The starting design is a 71-residue minibinder that rests against its target, a STAS domain-containing protein from Actinomycetota, using its second helix and the loop that follows. The structures and binding changes described here all come from computation, not measurement.

The target sequence: MTSPVRACTSEPNGLDVAVQEDIVVLTLRGHLDAAVGDAVAAATEQAVTQQARRLDIDLREVSSFTVEGAAALRTCRSRAAGLREGLHYRTGRGPGRNALLAAYPPAAPEG

The starting binder: QFEIELAANISTYSPEQKQAWMQEMKAEMIDLMEYNNGGTVPADLLPPRTPEEYVEEYRELMAKYRERKAQ

Here is the predicted structure of the unmutated complex.
Amino acid sequence: MTSPVRACTSEPNGLDVAVQEDIVVLTLRGHLDAAVGDAVAAATEQAVTQQARRLDIDLREVSSFTVEGAAALRTCRSRAAGLREGLHYRTGRGPGRNALLAAYPPAAPEG
Amino acid sequence: QFEIELAANISTYSPEQKQAWMQEMKAEMIDLMEYNNGGTVPADLLPPRTPEEYVEEYRELMAKYRERKAQ
């Protein structure tokens, strides 16, 4: 990586934080578990405190996930809802996309 | 892989069949949203909807996809 944007923090748990203009980009790499989910939640709070325009979660480098890690992706939506443009995901077609599907399951079918 | 078979009568599906259909529909819609939106999926488009609403949104997303693909 030779062209970093203004990054305030760099998380060691497979999470990189970058700022591209007004957008905070969280890049997840490797295994998305509860510990990484906690780091994502903390970075989301920092993005809200900094009043970023939008939060992006980049899932294209995720290789595997737990249920708890995937759930953190949805939890970040409510925290980021106050940002002007909210939360966006960069999914690709690998395991990160599957983590997003797990984060947003269908409504419970009680019919 | 952006094509999904629209069910003619979803009301006859079991709860498990409806859930599987909705997951498959959502997966295809995520792919279309990402393509149509230049690489990102707005999270506000991901909460669940009725099966009929999924069908309507899928048709709109697919129409945009086909238009972009033809250009």
């Amino acid at each position: 990586m030779t062209s970093p944007v203004r990054a305030c923090t760099s998380e060691p748990n497979g999470l990189d934080v970058a700022v591209q203009e007004d957008i905070v980009v969280l890049t997840l790499r490797g295994h998305l578990d509860a510990a990484v989910g906690d780091a994502v939640a903390a970075a989301t709070e920092q993005a809200v405190t900094q009043q970023a325009r939008r939060l992006d979660i980049d899932l294209r480098e995720v290789s595997s996930f737990t249920v708890e890690g995937a759930a953190a992706l949805r939890t970040c939506r409510s925290r980021a809802a106050g940002l002007r443009e909210g939360l966006h995901y960069r999914t690709g077609r690998g395991p990160g996309r599957n983590a997003l599907l797990a984060a947003y399951p269908p409504a419970a079918p009680e019919g | 892989q952006f094509e999904i078979e629209l069910a003619a009568n979803i009301s006859t599906y079991s709860p498990e069949q409806k859930q599987a259909w909705m997951q498959e529909m959502k997966a295809e819609m995520i792919d279309l949203m990402e393509y149509n939106n230049g690489g990102t999926v707005p999270a506000d488009l991901l909460p669940p909807r009725t099966p009929e609403e999924y069908v309507e949104e899928y048709r709109e997303l697919m129409a945009k996809y086909r238009e972009r693909k033809a250009q």

From the binder's helix, K26, A27 and I30 gather around target L101, D31 forms salt bridges with target R93 and R97, and E34 hydrogen-bonds to target T91 and G92. The binder's loop runs from T40 to L46 along the target strand carrying L87, H88 and Y89, with D44 reaching target R77. Each mutant is built on and compared with the template, meaning the best design so far.

## L46Y

Does L46Y render the binder less effective at binding the target? Yes, it is predicted to be less effective. The binder's loop leucine nestles against target Y89, L100 and Y104, whereas tyrosine reaches only Y104. A rigid ring may fit this hydrophobic patch poorly.

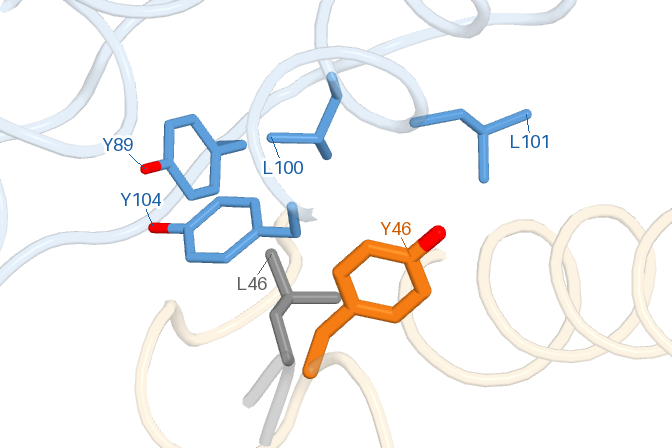
L46Y beside target Y89, L100 and Y104, with the old side chain gray, the new one orange and target residues blue. Dashes in these pictures mark polar contacts in a single prediction; the text goes by what most predictions agree on, which may be fewer bonds.

## K26W

With K26W, does the binder become less sticky toward the target? Yes, less sticky in the model. Tryptophan keeps this helix position's contact with target L101 and hydrogen bond to the Y104 backbone, and adds packing against Y104 and P106. The binder's loop gains backbone hydrogen bonds to target R77, but binder D44 loses its salt bridge there and binder E34 its bond to target G92. The bulky ring may disturb the wider fit.

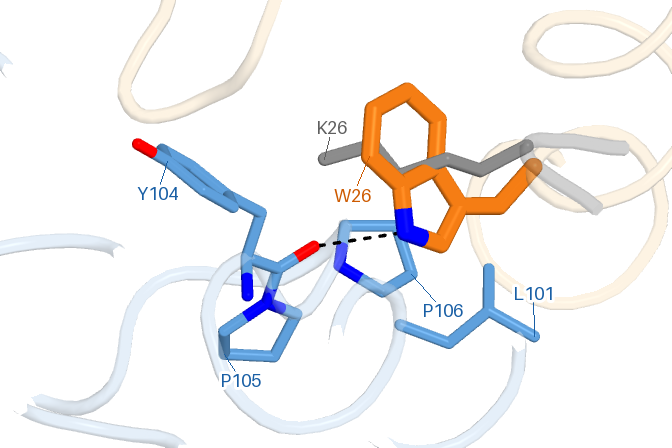
K26W with target L101, Y104, P105 and P106.

## L46I

What is the expected affinity change for L46I? A decrease. Isoleucine touches the same target residues as leucine, Y89, L100 and Y104, although binder D31 stops leaning on target R97. The contacts explain little, but branching next to the backbone may be awkward in this loop.

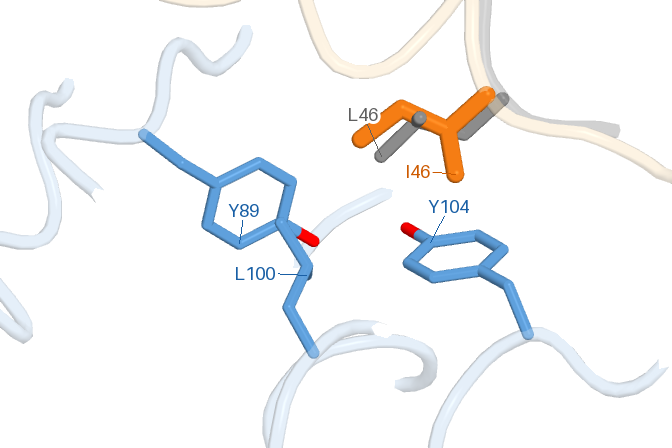
L46I with target Y89, L100 and Y104.

## A43D

What's the predicted binding outcome of A43D? A reduction. Binder A43 tucks among target R77, L87 and Y89, its backbone bonded to that of L87. Aspartate keeps all this and forms a salt bridge with R77, but binder D44 loses its own. One bridge simply replaces another, perhaps at the cost of crowding a charge into a snug site.

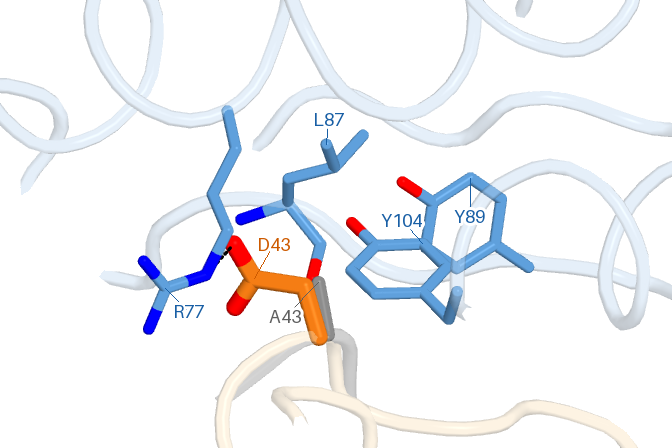
A43D with target R77, L87 and Y89.

## Q19R and A43T

Are Q19R and A43T together likely to reinforce the interaction? No, they likely undermine it. On the binder's helix, arginine gives up glutamine's contact with target P109. In the loop, threonine keeps alanine's neighbors but loses the backbone bond to target L87, and binder D44 again parts from target R77. Either substitution could be responsible.

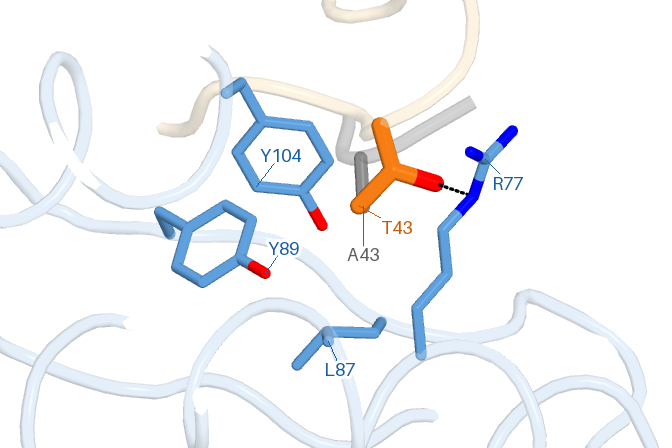
A43T with target R77, L87 and Y89.

## V41L

Does V41L make the binder less effective? Yes, according to the prediction. This loop residue bonds backbone to backbone with target Y89, as valine or leucine. Binder T40, however, loses touch with target R90, and binder D31 no longer lies against target R97. The longer side chain may nudge its surroundings without adding anything useful.

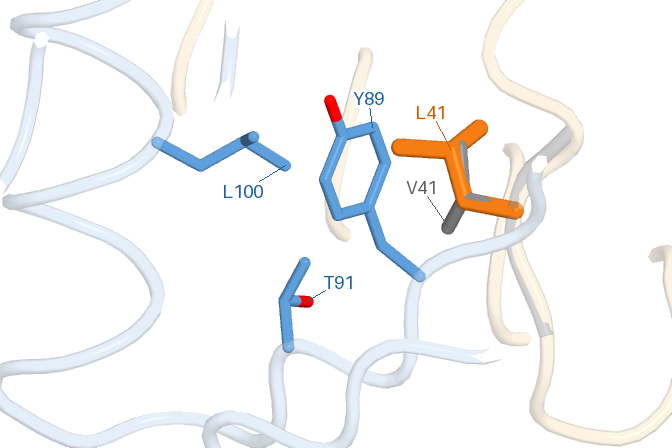
V41L with target Y89, T91 and L100.

## T40R

Does T40R leave the binder less sticky? No, it is modelled as about equally sticky. Like threonine, arginine in this loop position hydrogen-bonds to target H88 and rests against H88 and R90. It also reaches target R54, but brings positive charge close to both target arginines, and the salt bridge from binder D44 to target R77 disappears. Gains and losses may cancel.

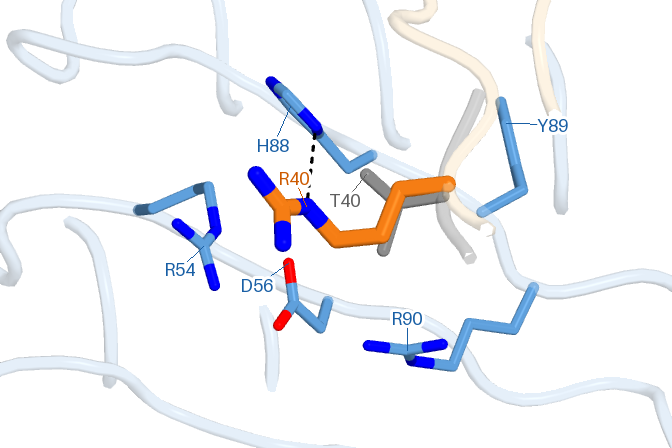
T40R with target R54, H88 and R90.

## P48S

What affinity change is expected from P48S? None to speak of. The binder's loop proline touches target A107, and serine adds contact with P106 and a hydrogen bond to the P105 backbone. Bonds at this edge may be worth little, since water offers the same partnership. The template is unchanged.

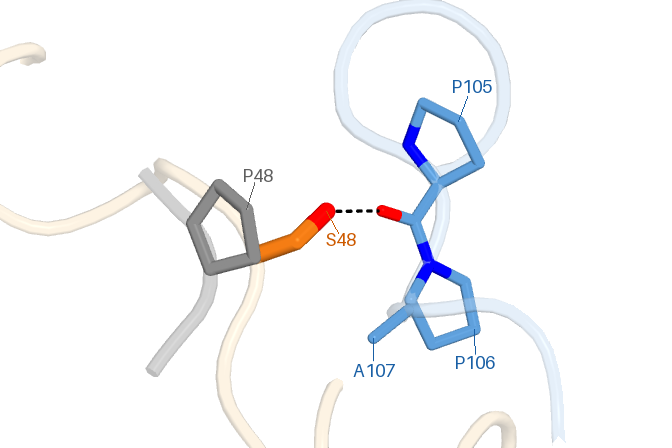
P48S with target P105, P106 and A107.

## K26Q and A43V

What's the computed outcome of K26Q with A43V? A reduction in binding. Glutamine stays against target L101 but loses lysine's hydrogen bond to the Y104 backbone. Valine keeps alanine's contacts and extends to target Y104, yet binder D44 once more loses target R77. Both losses are plausible causes, and this mutant cannot separate them.

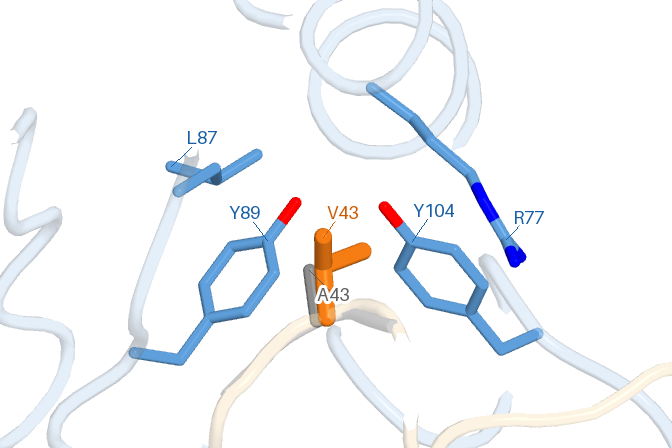
A43V with target R77, L87, Y89 and Y104.

## D31E and P47R

Is the interaction likely to be reinforced by D31E and P47R? Yes, likely reinforced. Glutamate preserves the helix's salt bridges with target R93 and R97, and binder K26 gains a hydrogen bond to the backbone of target P105. The loop proline only grazed target R77 and Y104, and arginine finds no lasting partner. Glutamate's longer reach may help, though neither substitution is tested alone. Both enter the template.

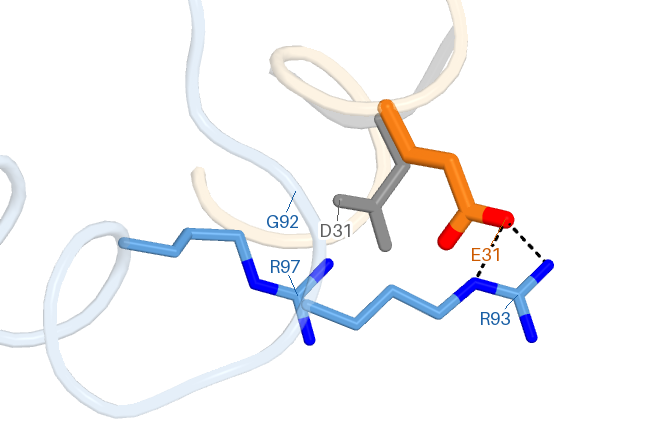
D31E with target G92, R93 and R97.

## E31H and E34K

Do E31H and E34K render the binder less effective? Yes, far less effective in the model. Histidine forfeits the salt bridges with target R93 and R97. Lysine keeps a hydrogen bond to the backbone of target T91, but loses those to its side chain and to G92. Together they strip negative charge from a helix facing arginines, which probably explains the size of the drop.

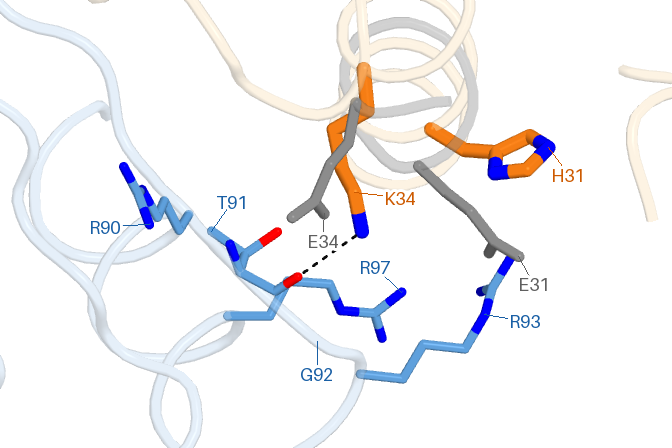
E31H and E34K with target T91, G92, R93 and R97.

## T40N

With T40N, does the binder become less sticky? Yes, it is predicted to. Asparagine still touches target H88, but loses the hydrogen bond to it and the contact with target R90. Threonine and arginine both keep these, suggesting that they matter more than side-chain size.

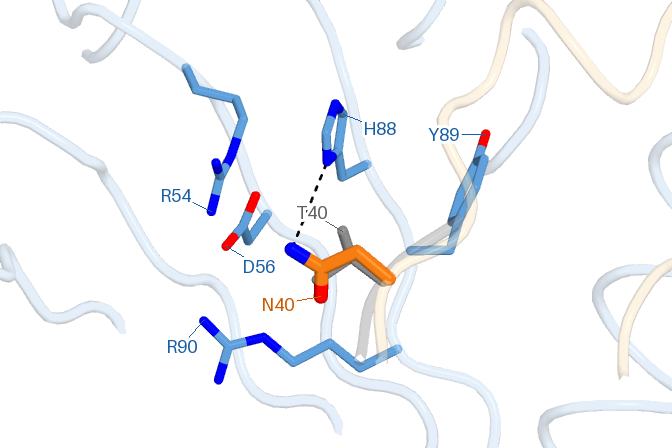
T40N with target H88, Y89 and R90.

## V41S and P48D

What is the expected affinity change for V41S with P48D? Essentially none. The binder shifts on the target, leaving serine just brushing target L87 and Y89, and aspartate just brushing A107. The backbone bond to target Y89 passes from binder position 41 to T40, while binder G38 takes over hydrogen bonding to target H88. The new arrangement seems to compensate, and the template stays.

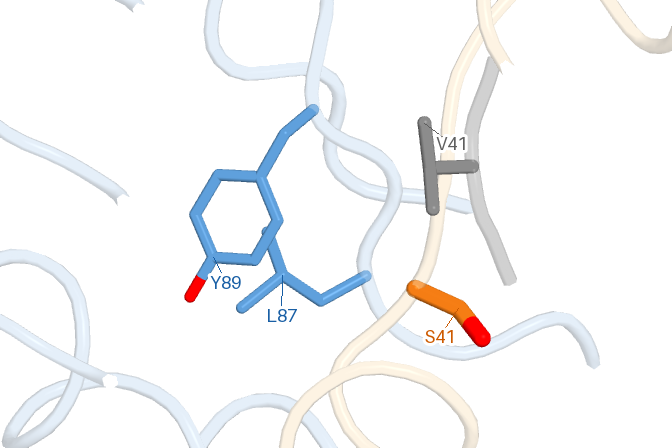
V41S with target L87 and Y89, the old binder laid onto the new pose.

## L46M

What's the predicted binding outcome of L46M? An improvement. Methionine lies against target L100 and Y104 but gives up leucine's contact with Y89, and binder K26 loses its bond to target P105. These contacts do not explain the gain. Given the tyrosine and isoleucine results, a flexible, unbranched chain may settle here more comfortably. M46 joins the template.

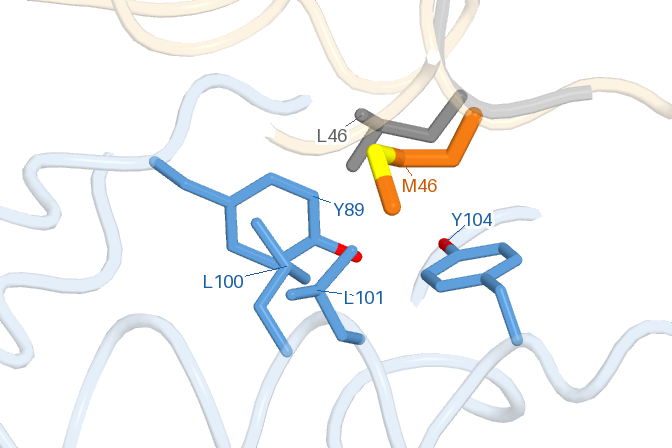
L46M with target Y89, L100 and Y104.

## K26Y and N37Q

Is the interaction likely to be strengthened by K26Y and N37Q? No, likely weakened. Tyrosine keeps lysine's contacts and spreads onto target Y104 and P106, while glutamine, further along the helix, loses asparagine's faint touch on target H88. New hydrogen bonds form to the backbone of target P106, but binder E34 lets go of target G92. The echo of K26W points to the ring, although N37Q may contribute.

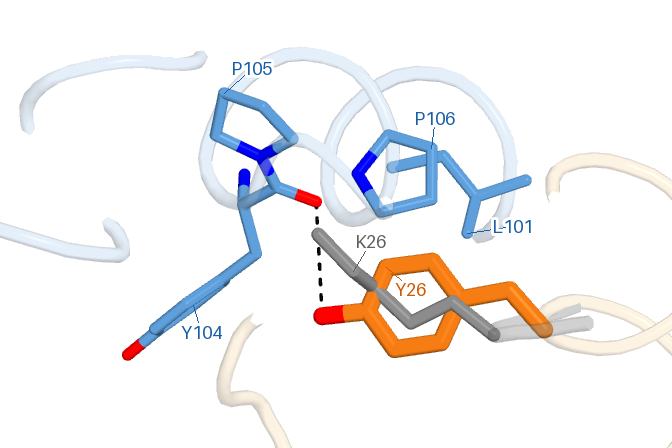
K26Y with target L101, Y104, P105 and P106.

## A43L and P48F

Do A43L and P48F make the binder less effective? Yes, the predicted loss is large. Leucine retains alanine's contacts and adds target Y104, while binder position 48 now has no stable contact as either proline or phenylalanine. Crowding at 43 would fit the earlier mutants, but the contacts show no clear cause, and removing the proline could also matter.

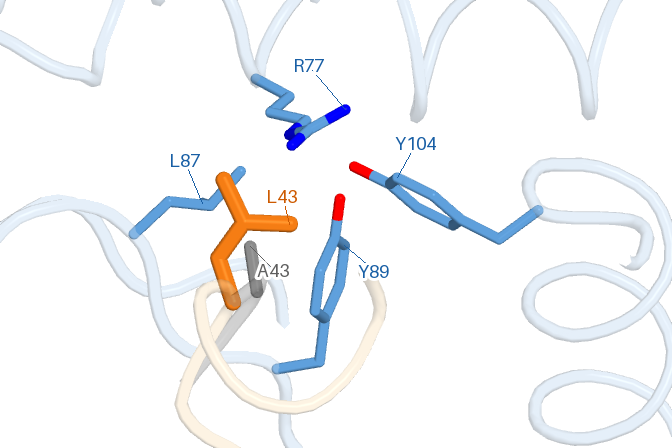
A43L with target R77, L87, Y89 and Y104.

## R49D

Does R49D make the binder less sticky? Yes, much less sticky in the model. The loop arginine has no persistent target contact, and aspartate only skims target A107, so direct contacts cannot account for this. Reversing the charge might unsettle the binder's own loop, or bring repulsion from target E110.

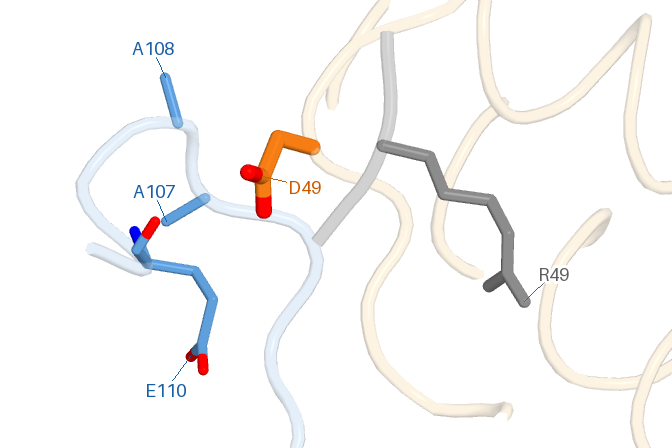
R49D with target A107, A108 and E110.

## Q23D and P42S

What is the expected affinity change for Q23D with P42S? A decrease. In the current template, the helix's Q23 hydrogen-bonds to the backbone of target L101. The shorter aspartate loses that bond while still touching target P106. Serine keeps proline's contact with target H88 but may loosen the loop, so either substitution could contribute.

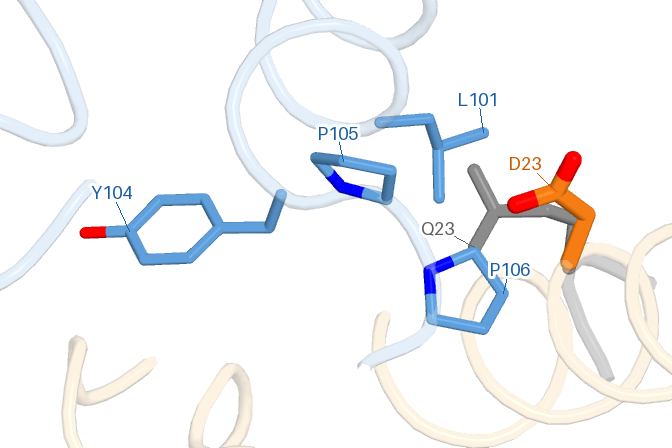
Q23D with target L101, Y104, P105 and P106.

## What this target wants

The best design carries D31E, P47R and L46M, and is predicted to bind far better than the start, with a confidently modelled interface.

Its sequence: QFEIELAANISTYSPEQKQAWMQEMKAEMIELMEYNNGGTVPADLMRPRTPEEYVEEYRELMAKYRERKAQ

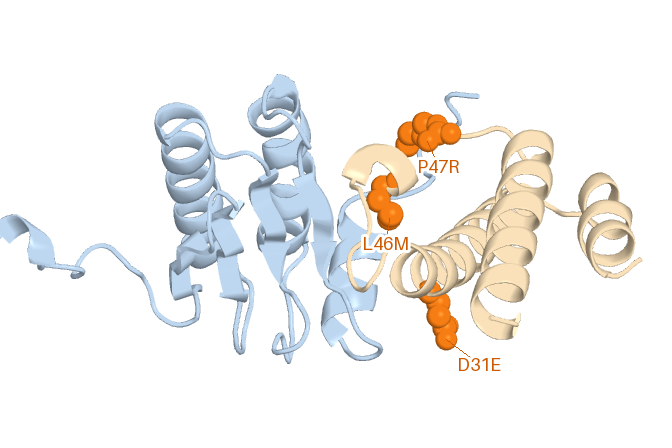
The final complex, with the target pale blue, the binder pale orange and side chains that differ from the start as orange spheres.

On the binder's helix, the predictions favor acidic residues at 31 and 34: E31 for target R93 and R97, and E34 for target T91 and G92. Binder A27 and I30 cover target L101, while Q23 and K26 supply long polar side chains that reach the target backbone at L101 and Y104.

In the binder's loop, they favor a hydrogen-bonding partner for target H88 at 40, and backbone pairing from V41 and A43 to target Y89 and L87. Alanine at 43 fares best, since every mutant with something larger there is predicted to be weaker, although only aspartate is tested alone. Binder D44 pairs with target R77, and flexible, hydrophobic methionine at 46 suits target L100 and Y104.

The predictions argue against aromatic rings at binder positions 26 and 46, isoleucine at 46, leucine at 41, asparagine at 40, removing the acidic pair on the helix, and aspartate in place of R49. Extra contacts alone are a poor guide, as several mutants gain them with no predicted benefit.